# Mutating an antibody Fv against Three-finger toxin 3

The target was Three-finger toxin 3, from Colubroidea snakes: MKTLLLILGVVAFVYLEPGYTTNCFTCTTWTLSCREFEKCPPDKGTCFKRWNSTGIAIRRRYTRGCAAACPNPVGNEKVFCCVTDNCNK

The starting antibody Fv comprised these heavy-chain and light-chain variable domains: VH: QVQLVQSGAEVKKPGSSVKVSCKASGGTFSRYGISWVRQAPGQGLEWMGWILPFNGIINYAQKFQGRVIITADESSNTAYMELNSLKSEDTAVYYCAKDKSGGIYYSNGDIEIVLDIWGQGTMVTVSS VL: DIVLTQTPLSLPVSLGDQASISCRSSQSLLDDFGNNLLHWYLQKPGQSPKLLIYKASNRFSGVPDRFSGSGSGTDFTLKISRVEAEDLGVYFCSQGGLKGLATFGAGTKLELK

Predicted complex (target, then binder):
Amino acid sequence: MKTLLLILGVVAFVYLEPGYTTNCFTCTTWTLSCREFEKCPPDKGTCFKRWNSTGIAIRRRYTRGCAAACPNPVGNEKVFCCVTDNCNK
Amino acid sequence: QVQLVQSGAEVKKPGSSVKVSCKASGGTFSRYGISWVRQAPGQGLEWMGWILPFNGIINYAQKFQGRVIITADESSNTAYMELNSLKSEDTAVYYCAKDKSGGIYYSNGDIEIVLDIWGQGTMVTVSS
Amino acid sequence: DIVLTQTPLSLPVSLGDQASISCRSSQSLLDDFGNNLLHWYLQKPGQSPKLLIYKASNRFSGVPDRFSGSGSGTDFTLKISRVEAEDLGVYFCSQGGLKGLATFGAGTKLELK
């Protein structure tokens, strides 16, 4: 059982696109001055920025991070997605 | 600086298909949206569709839905547009063009399509 | 589909004239950020189109400051303060991309009188 899981894990790893990582900002801030970022896992190469659309733009609190696909909004939320390094500032 | 180089001119019979290639050089295109736009002789521009190679999202103009297939091969840095069931009205120059900004899209389906780099165009002539 | 109506379809000018081209959209082009997703391209004879203005009013890199874009929502204008010979050609407005789609106006030919 464990040997088969290792073999399947190796096969799956061989079929994945190697080496693609995206740097995404990870700050939760009310301003545009975000400096915190991470190298996303290879399977989470989409950057996102999400916020509640009912707020005033200058006072918006943006939640940022890495995702496998563009997150679905919840309630009155908006989600911006992008796929280049540091694109979600 | 990225350049887009397209495959050469083609002459096709009605009812056949054509596949035009668009190769990026001087950089990678996989994280940028690629549009296909055509222009019949003496006519305006007509957007056909868009692909984001990084995640495989594809959008087609309604007019071409079911006849056009847009694909990309990240390993060769090349996008393709295939148009099936050709008619004389499909005689046009076919352009590929790259988005200015890396693939930007929203959860509501909106996408930024701002085409800053264009290929040289591929003339496709459909005649009996 | 979003329809873009350009006026005029032909604009004869003398060199040094001011030129003004209108683009009207069948629906608002504002996105959720307040950006107008309306763009302007120039196609010179025998060439591929080139980006001039994006998001209504932003000049693309290398575009001379005699080009300016304005407007919001449904009504947009491209102005050339002093037409030069290199400015002749066909101007297209484009929306790109509400609902993940793009469209072009029919074009305006800027030509010598």

The site centred on the toxin's strand around Val79, Phe80 and Cys81, and on the neighbouring loops. Heavy-chain CDR-H3 initially ran along this strand, with CDR-H1 and CDR-H2 near toxin Val83 and light-chain CDR-L1 near toxin Trp51 and Lys78. Numbering is sequential along each chain.

All structures and binding effects came from computation, and none was measured. Each trial was compared with the template, the best design up to that point.

## Trial 1: heavy-chain Tyr106Asn

Tyr106, in CDR-H3, rested against toxin Phe80. Replacing it with asparagine was predicted to leave the stability of the complex about the same, and the template was kept. The smaller residue only grazed toxin Cys70 and Val79, suggesting that the aromatic contact had contributed little.

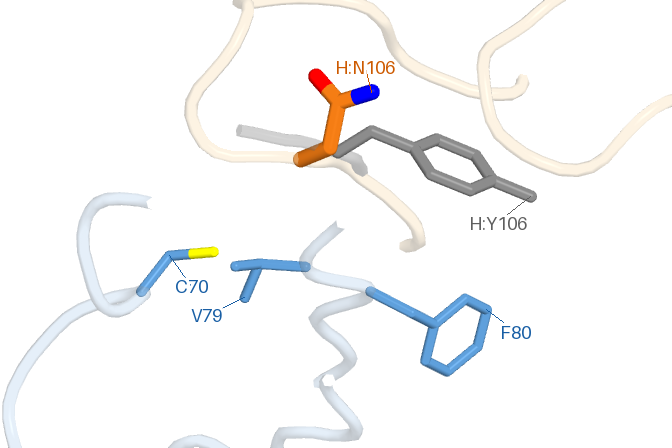
Heavy-chain Tyr106Asn near toxin Cys70, Val79 and Phe80, with the old side chain gray, the new one orange and the toxin's residues blue. The close-ups each come from a single predicted structure, whose polar contacts are dashed; the text follows the consensus of the predictions, so the two can differ.

## Trial 2: heavy-chain Arg31Tyr

Arg31, in CDR-H1, hydrogen-bonded to toxin Thr22 and the Val83 backbone and lay against Thr84. Tyrosine was predicted to destabilize the complex greatly and was discarded. No reliable binding arrangement emerged. A rigid phenol probably could not replace the reach and multiple hydrogen-bond donors of arginine.

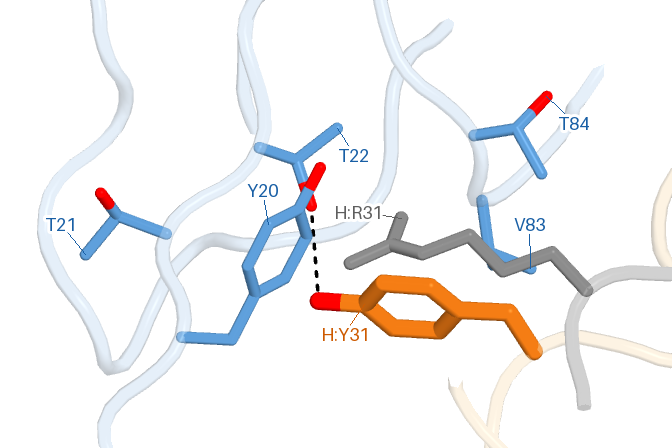
Heavy-chain Arg31Tyr beside toxin Tyr20, Thr21, Thr22, Val83 and Thr84.

## Trial 3: heavy-chain Gly103Leu

Gly103, in CDR-H3, formed a main-chain hydrogen bond with toxin Val83. Leucine here was predicted to destabilize the complex, so glycine stayed. The variant's placement was uncertain, but a side chain may have crowded this close approach or restricted the loop's conformation.

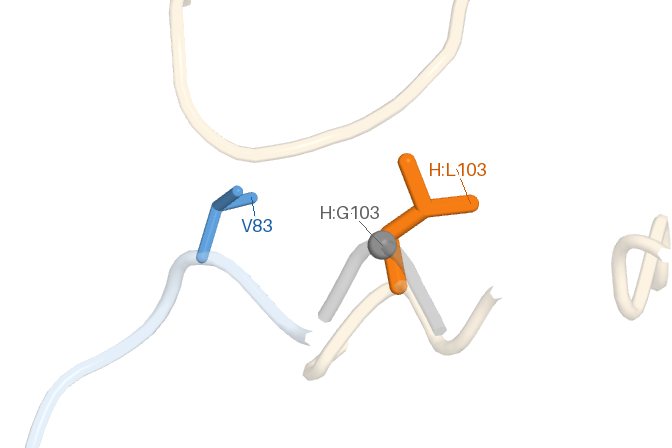
Heavy-chain Gly103Leu beside toxin Val83.

## Trial 4: heavy-chain Ser30Ile

Ser30, in CDR-H1, lightly brushed toxin Tyr20. Isoleucine made no appreciable difference to predicted stability and was not retained. Both it and heavy-chain Phe54 settled against Tyr20, but this added nonpolar contact apparently counted for little.

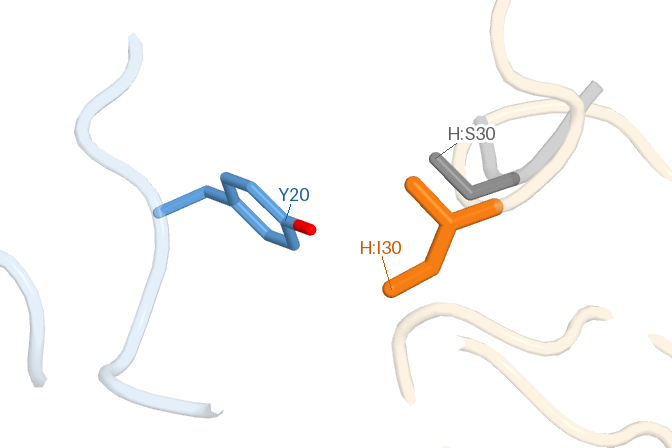
Heavy-chain Ser30Ile beside toxin Tyr20.

## Trial 5: heavy-chain Tyr105Asp

Tyr105, in CDR-H3, lay against toxin Cys70 and Cys81 and shared a backbone hydrogen bond with Cys81. The change to aspartate was predicted to stabilize the complex, and the variant became the template.

Asp105 itself only skimmed toxin Val79 and Phe80, but the binding pose shifted. Heavy-chain Ile104 took over the backbone bond to Cys81, while heavy-chain Arg31 and Ser101 gained hydrogen bonds to the toxin's Gly45 backbone and Thr84, respectively. Heavy-chain Ile104 and Tyr106 left toxin Phe80, and heavy-chain Phe54 left toxin Gly45. The benefit probably arose from a realignment of the loop along the strand.

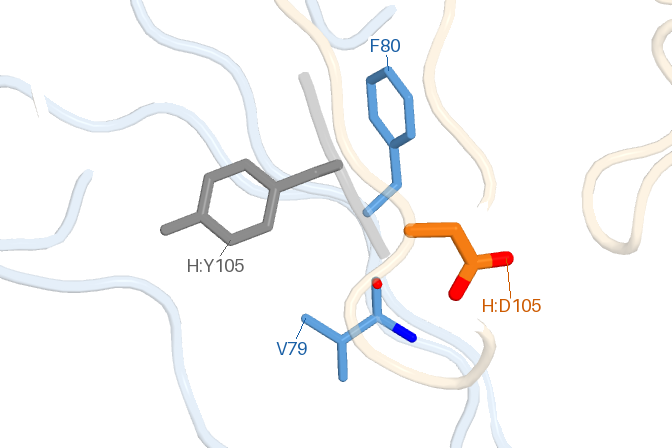
Heavy-chain Tyr105Asp near toxin Val79 and Phe80, with the old binder laid onto the new pose.

## Trial 6: light-chain Asp31Trp

Asp31, in CDR-L1, made only marginal contact with toxin Arg60. With tryptophan, the prediction was a strongly destabilized complex, and the mutation was dropped. The Fv could not be placed with confidence. The old contact hardly explained so large an effect, although added bulk or lost charge may have disturbed the loop.

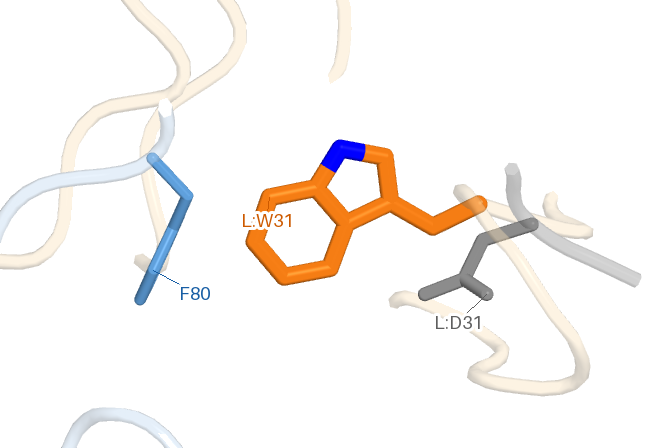
Light-chain Asp31Trp shown with toxin Phe80.

## Trial 7: heavy-chain Phe54Ile + Gly103Trp

Phe54, in CDR-H2, leaned on toxin Val83, while Gly103 now sat at the fringe of toxin Phe80, Cys81 and Cys82. Together, the mutations were predicted to destabilize the complex severely, and neither was kept. No dependable pose was found. Crowding at position 103 would agree with the earlier leucine result, but a contribution from Ile54 could not be excluded.

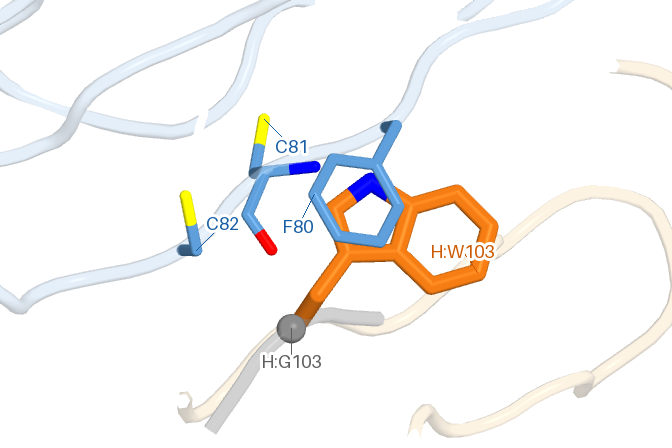
Heavy-chain Gly103Trp near toxin Phe80, Cys81 and Cys82, with the variant laid onto the earlier design's pose.

## Trial 8: heavy-chain Tyr106Lys

In the template's shifted pose, Tyr106 contacted toxin Cys70 and Cys81 and made a main-chain hydrogen bond with Val79. Lysine was predicted to stabilize the complex and was carried forward.

Lys106 preserved the Val79 bond and the Cys70 contact, adding hydrogen bonds to toxin Asn72 and the Cys70 backbone, although heavy-chain Arg31 lost its bond to toxin Val83. A long, flexible chain ending in a donor probably suited this loop. Asparagine had been both shorter and tried in a different pose.

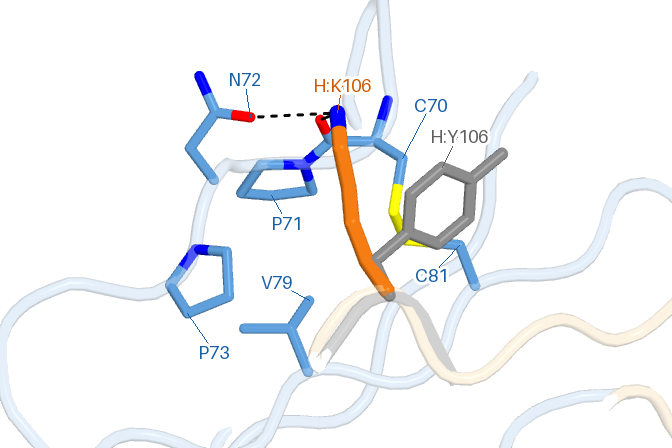
Heavy-chain Tyr106Lys among toxin Cys70, Pro71, Asn72, Pro73, Val79 and Cys81.

## Trial 9: heavy-chain Ser101Asp + Ile104Trp

Within CDR-H3, Ser101 now lay loosely beside toxin Cys82, Val83, Thr84 and Cys87, and Ile104 was paired with the Cys81 backbone. This double mutation, predicted to stabilize the complex, provided the next template.

Trp104 kept the backbone pairing and spread over toxin Cys70, Cys81, Cys82 and Val83, while the Asp101 backbone hydrogen-bonded to toxin Thr84. Heavy-chain Arg31 also gained a bond to toxin Thr22, and heavy-chain Lys106 a contact with toxin Val79. A broad indole plausibly suited the nonpolar, cysteine-rich patch, but neither mutation was tried alone, so the credit could not be divided.

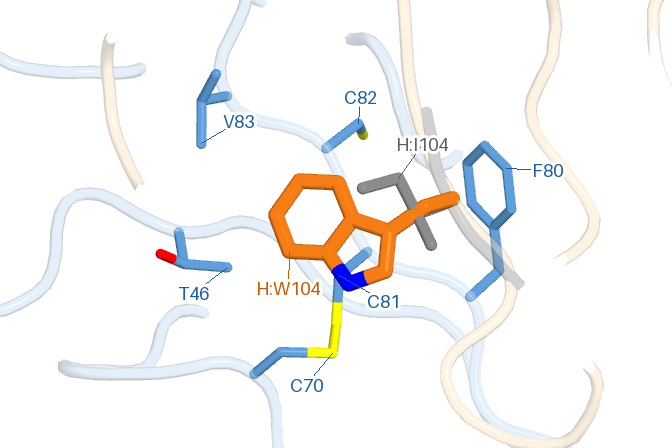
Heavy-chain Ile104Trp beside toxin Thr46, Cys70, Phe80, Cys81, Cys82 and Val83.

## Trial 10: light-chain Gly34Tyr

Gly34, in CDR-L1, just reached toxin Arg60. Tyrosine was predicted neither to stabilize nor to destabilize the complex noticeably, and the template stood. The ring met toxin Trp51 and Arg60, but light-chain Phe33 lost its backbone hydrogen bond to toxin Tyr62, perhaps cancelling the gain.

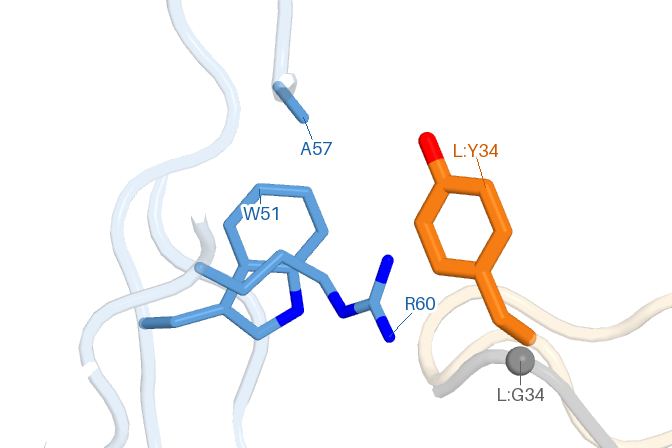
Light-chain Gly34Tyr near toxin Trp51, Ala57 and Arg60.

## Trial 11: heavy-chain Phe54Tyr

Phe54 still rested against toxin Val83. Predicted stability was essentially unchanged by tyrosine, which was not adopted. The ring held its contact, and the residue gained a hydrogen bond to toxin Thr46. Such a bond may do little more than replace one with water.

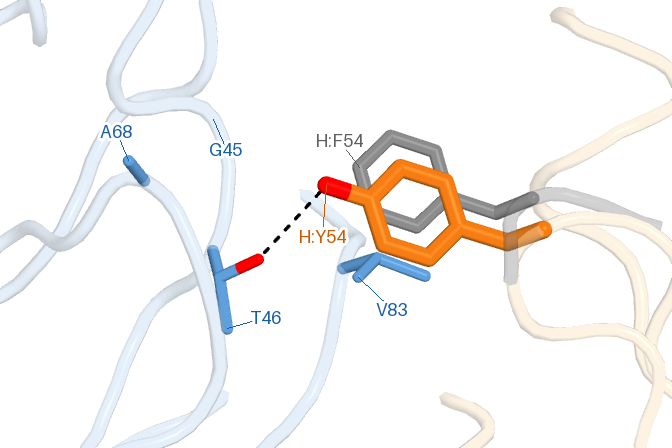
Heavy-chain Phe54Tyr near toxin Gly45, Thr46, Ala68 and Val83.

## Trial 12: light-chain Phe33Leu

Phe33, in CDR-L1, nestled among toxin Lys49, Trp51, Tyr62, Lys78, Val79 and Phe80, with its backbone hydrogen-bonded to Tyr62. The leucine complex was predicted to be about as stable, and phenylalanine remained.

Leu33 retained only the Trp51 and Phe80 contacts. Heavy-chain Lys106, heavy-chain Ser107 and light-chain Asp32 also lost interactions with toxin Pro73, Glu77 and Trp51, respectively. Nonpolar contact with those aromatic rings may have been sufficient, though the tolerance of the other losses was unexplained.

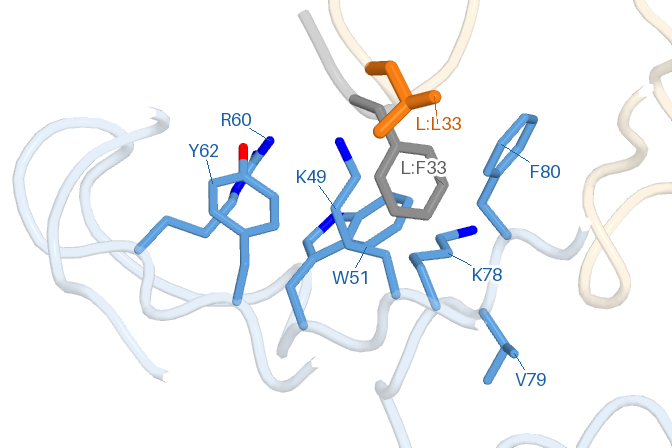
Light-chain Phe33Leu among toxin Lys49, Trp51, Arg60, Tyr62, Lys78, Val79 and Phe80.

## Trial 13: heavy-chain Gly102Leu + light-chain Gly34Glu

Heavy-chain Gly102 made glancing contact with toxin Cys82, as light-chain Gly34 did with toxin Arg60. The pair had little net effect on predicted stability and was set aside.

Leu102 lay against toxin Val83 and bonded to it through the backbone. Glu34 contacted toxin Leu32, Arg60 and Tyr62, hydrogen-bonding to the last. Meanwhile, heavy-chain Arg31 lost its bonds to toxin Thr22 and Gly45, and heavy-chain Phe54 parted from Val83. Gains and losses may have balanced.

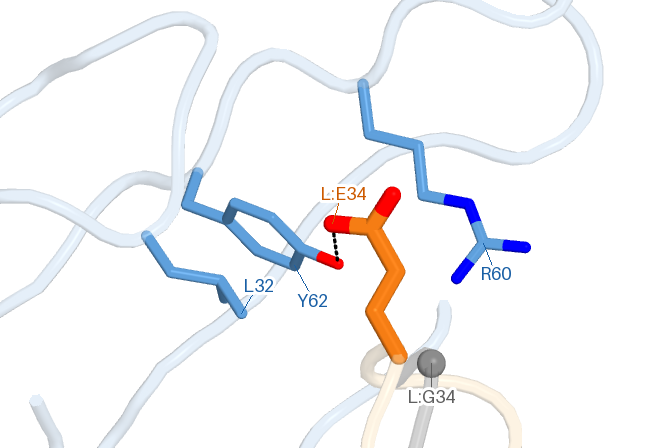
Light-chain Gly34Glu near toxin Leu32, Arg60 and Tyr62.

## Trial 14: heavy-chain Ser107Gln

Ser107, in CDR-H3, hydrogen-bonded to the backbone of toxin Glu77 and Val79 and touched Lys78. Glutamine was predicted to destabilize the complex and was rejected. It maintained the Lys78 and Val79 interactions but lost the Glu77 bond, and heavy-chain Lys106 no longer bonded to toxin Asn72. The longer side chain probably fitted poorly so close to the strand.

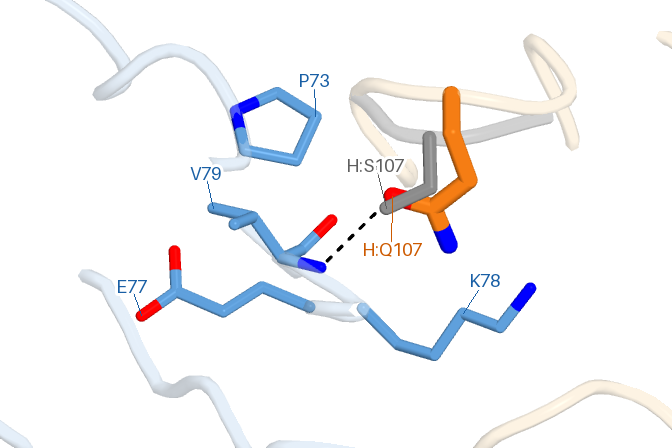
Heavy-chain Ser107Gln beside toxin Pro73, Glu77, Lys78 and Val79.

## Trial 15: heavy-chain Arg31Ser

Arg31 now lay against toxin Tyr20 and Val83, hydrogen-bonding to Thr22 and the backbone of Gly45 and Val83. Shortening it to serine was predicted to destabilize the complex sharply, so the template was retained. As with tyrosine, no trustworthy pose resulted. The response to both a large and a small replacement suggested that arginine's extended, charged donor group mattered.

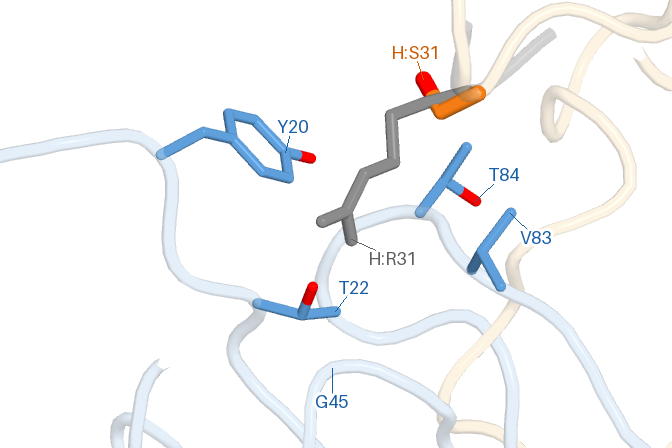
Heavy-chain Arg31Ser near toxin Tyr20, Thr22, Gly45, Val83 and Thr84, with the variant laid onto the earlier design's pose.

## The resulting design

The best design overall came from trial 9 and carried heavy-chain Ser101Asp + Ile104Trp + Tyr105Asp + Tyr106Lys, all in CDR-H3. Its interface was modelled with confidence, and its complex was predicted to be far more stable than the starting one.

Its sequence was: VH: QVQLVQSGAEVKKPGSSVKVSCKASGGTFSRYGISWVRQAPGQGLEWMGWILPFNGIINYAQKFQGRVIITADESSNTAYMELNSLKSEDTAVYYCAKDKDGGWDKSNGDIEIVLDIWGQGTMVTVSS VL: DIVLTQTPLSLPVSLGDQASISCRSSQSLLDDFGNNLLHWYLQKPGQSPKLLIYKASNRFSGVPDRFSGSGSGTDFTLKISRVEAEDLGVYFCSQGGLKGLATFGAGTKLELK

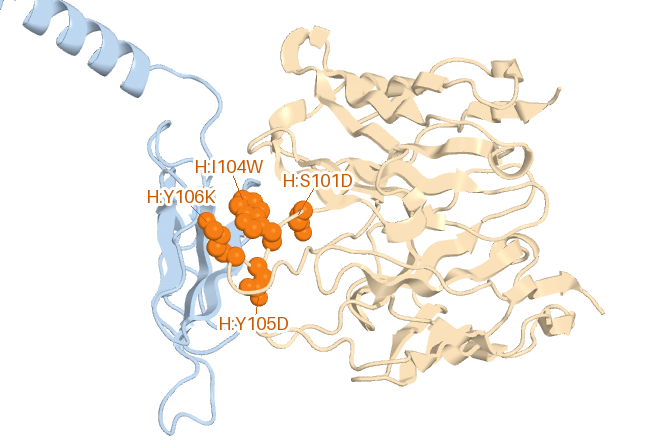
The whole final complex, with the toxin pale blue, the Fv pale orange and side chains that differ from the start as orange spheres.

## What the toxin asked of a binder

The predictions favored a CDR-H3 paired backbone to backbone with toxin Val79 and Cys81. On the heavy chain, they favored aspartate over tyrosine at 105, a long donor such as lysine at 106 for the toxin's Cys70 and Asn72, and a small hydroxyl at 107. Trp104, covering the cysteine patch, and Asp101 were favored as a pair. Arg31 appeared to anchor the interface at toxin Thr22, Gly45 and Val83, with either phenylalanine or tyrosine at 54 alongside.

On the light chain, a nonpolar residue at 33 sufficed against toxin Trp51 and Phe80. Asp32 formed a modelled salt bridge with toxin Lys78, though it was never varied.

The predictions argued against replacing heavy-chain Arg31, adding bulk at heavy-chain 103 or 107, and placing tryptophan at light-chain 31. Extra contacts from heavy-chain 30 or 54, or light-chain 34, brought no clear predicted gain.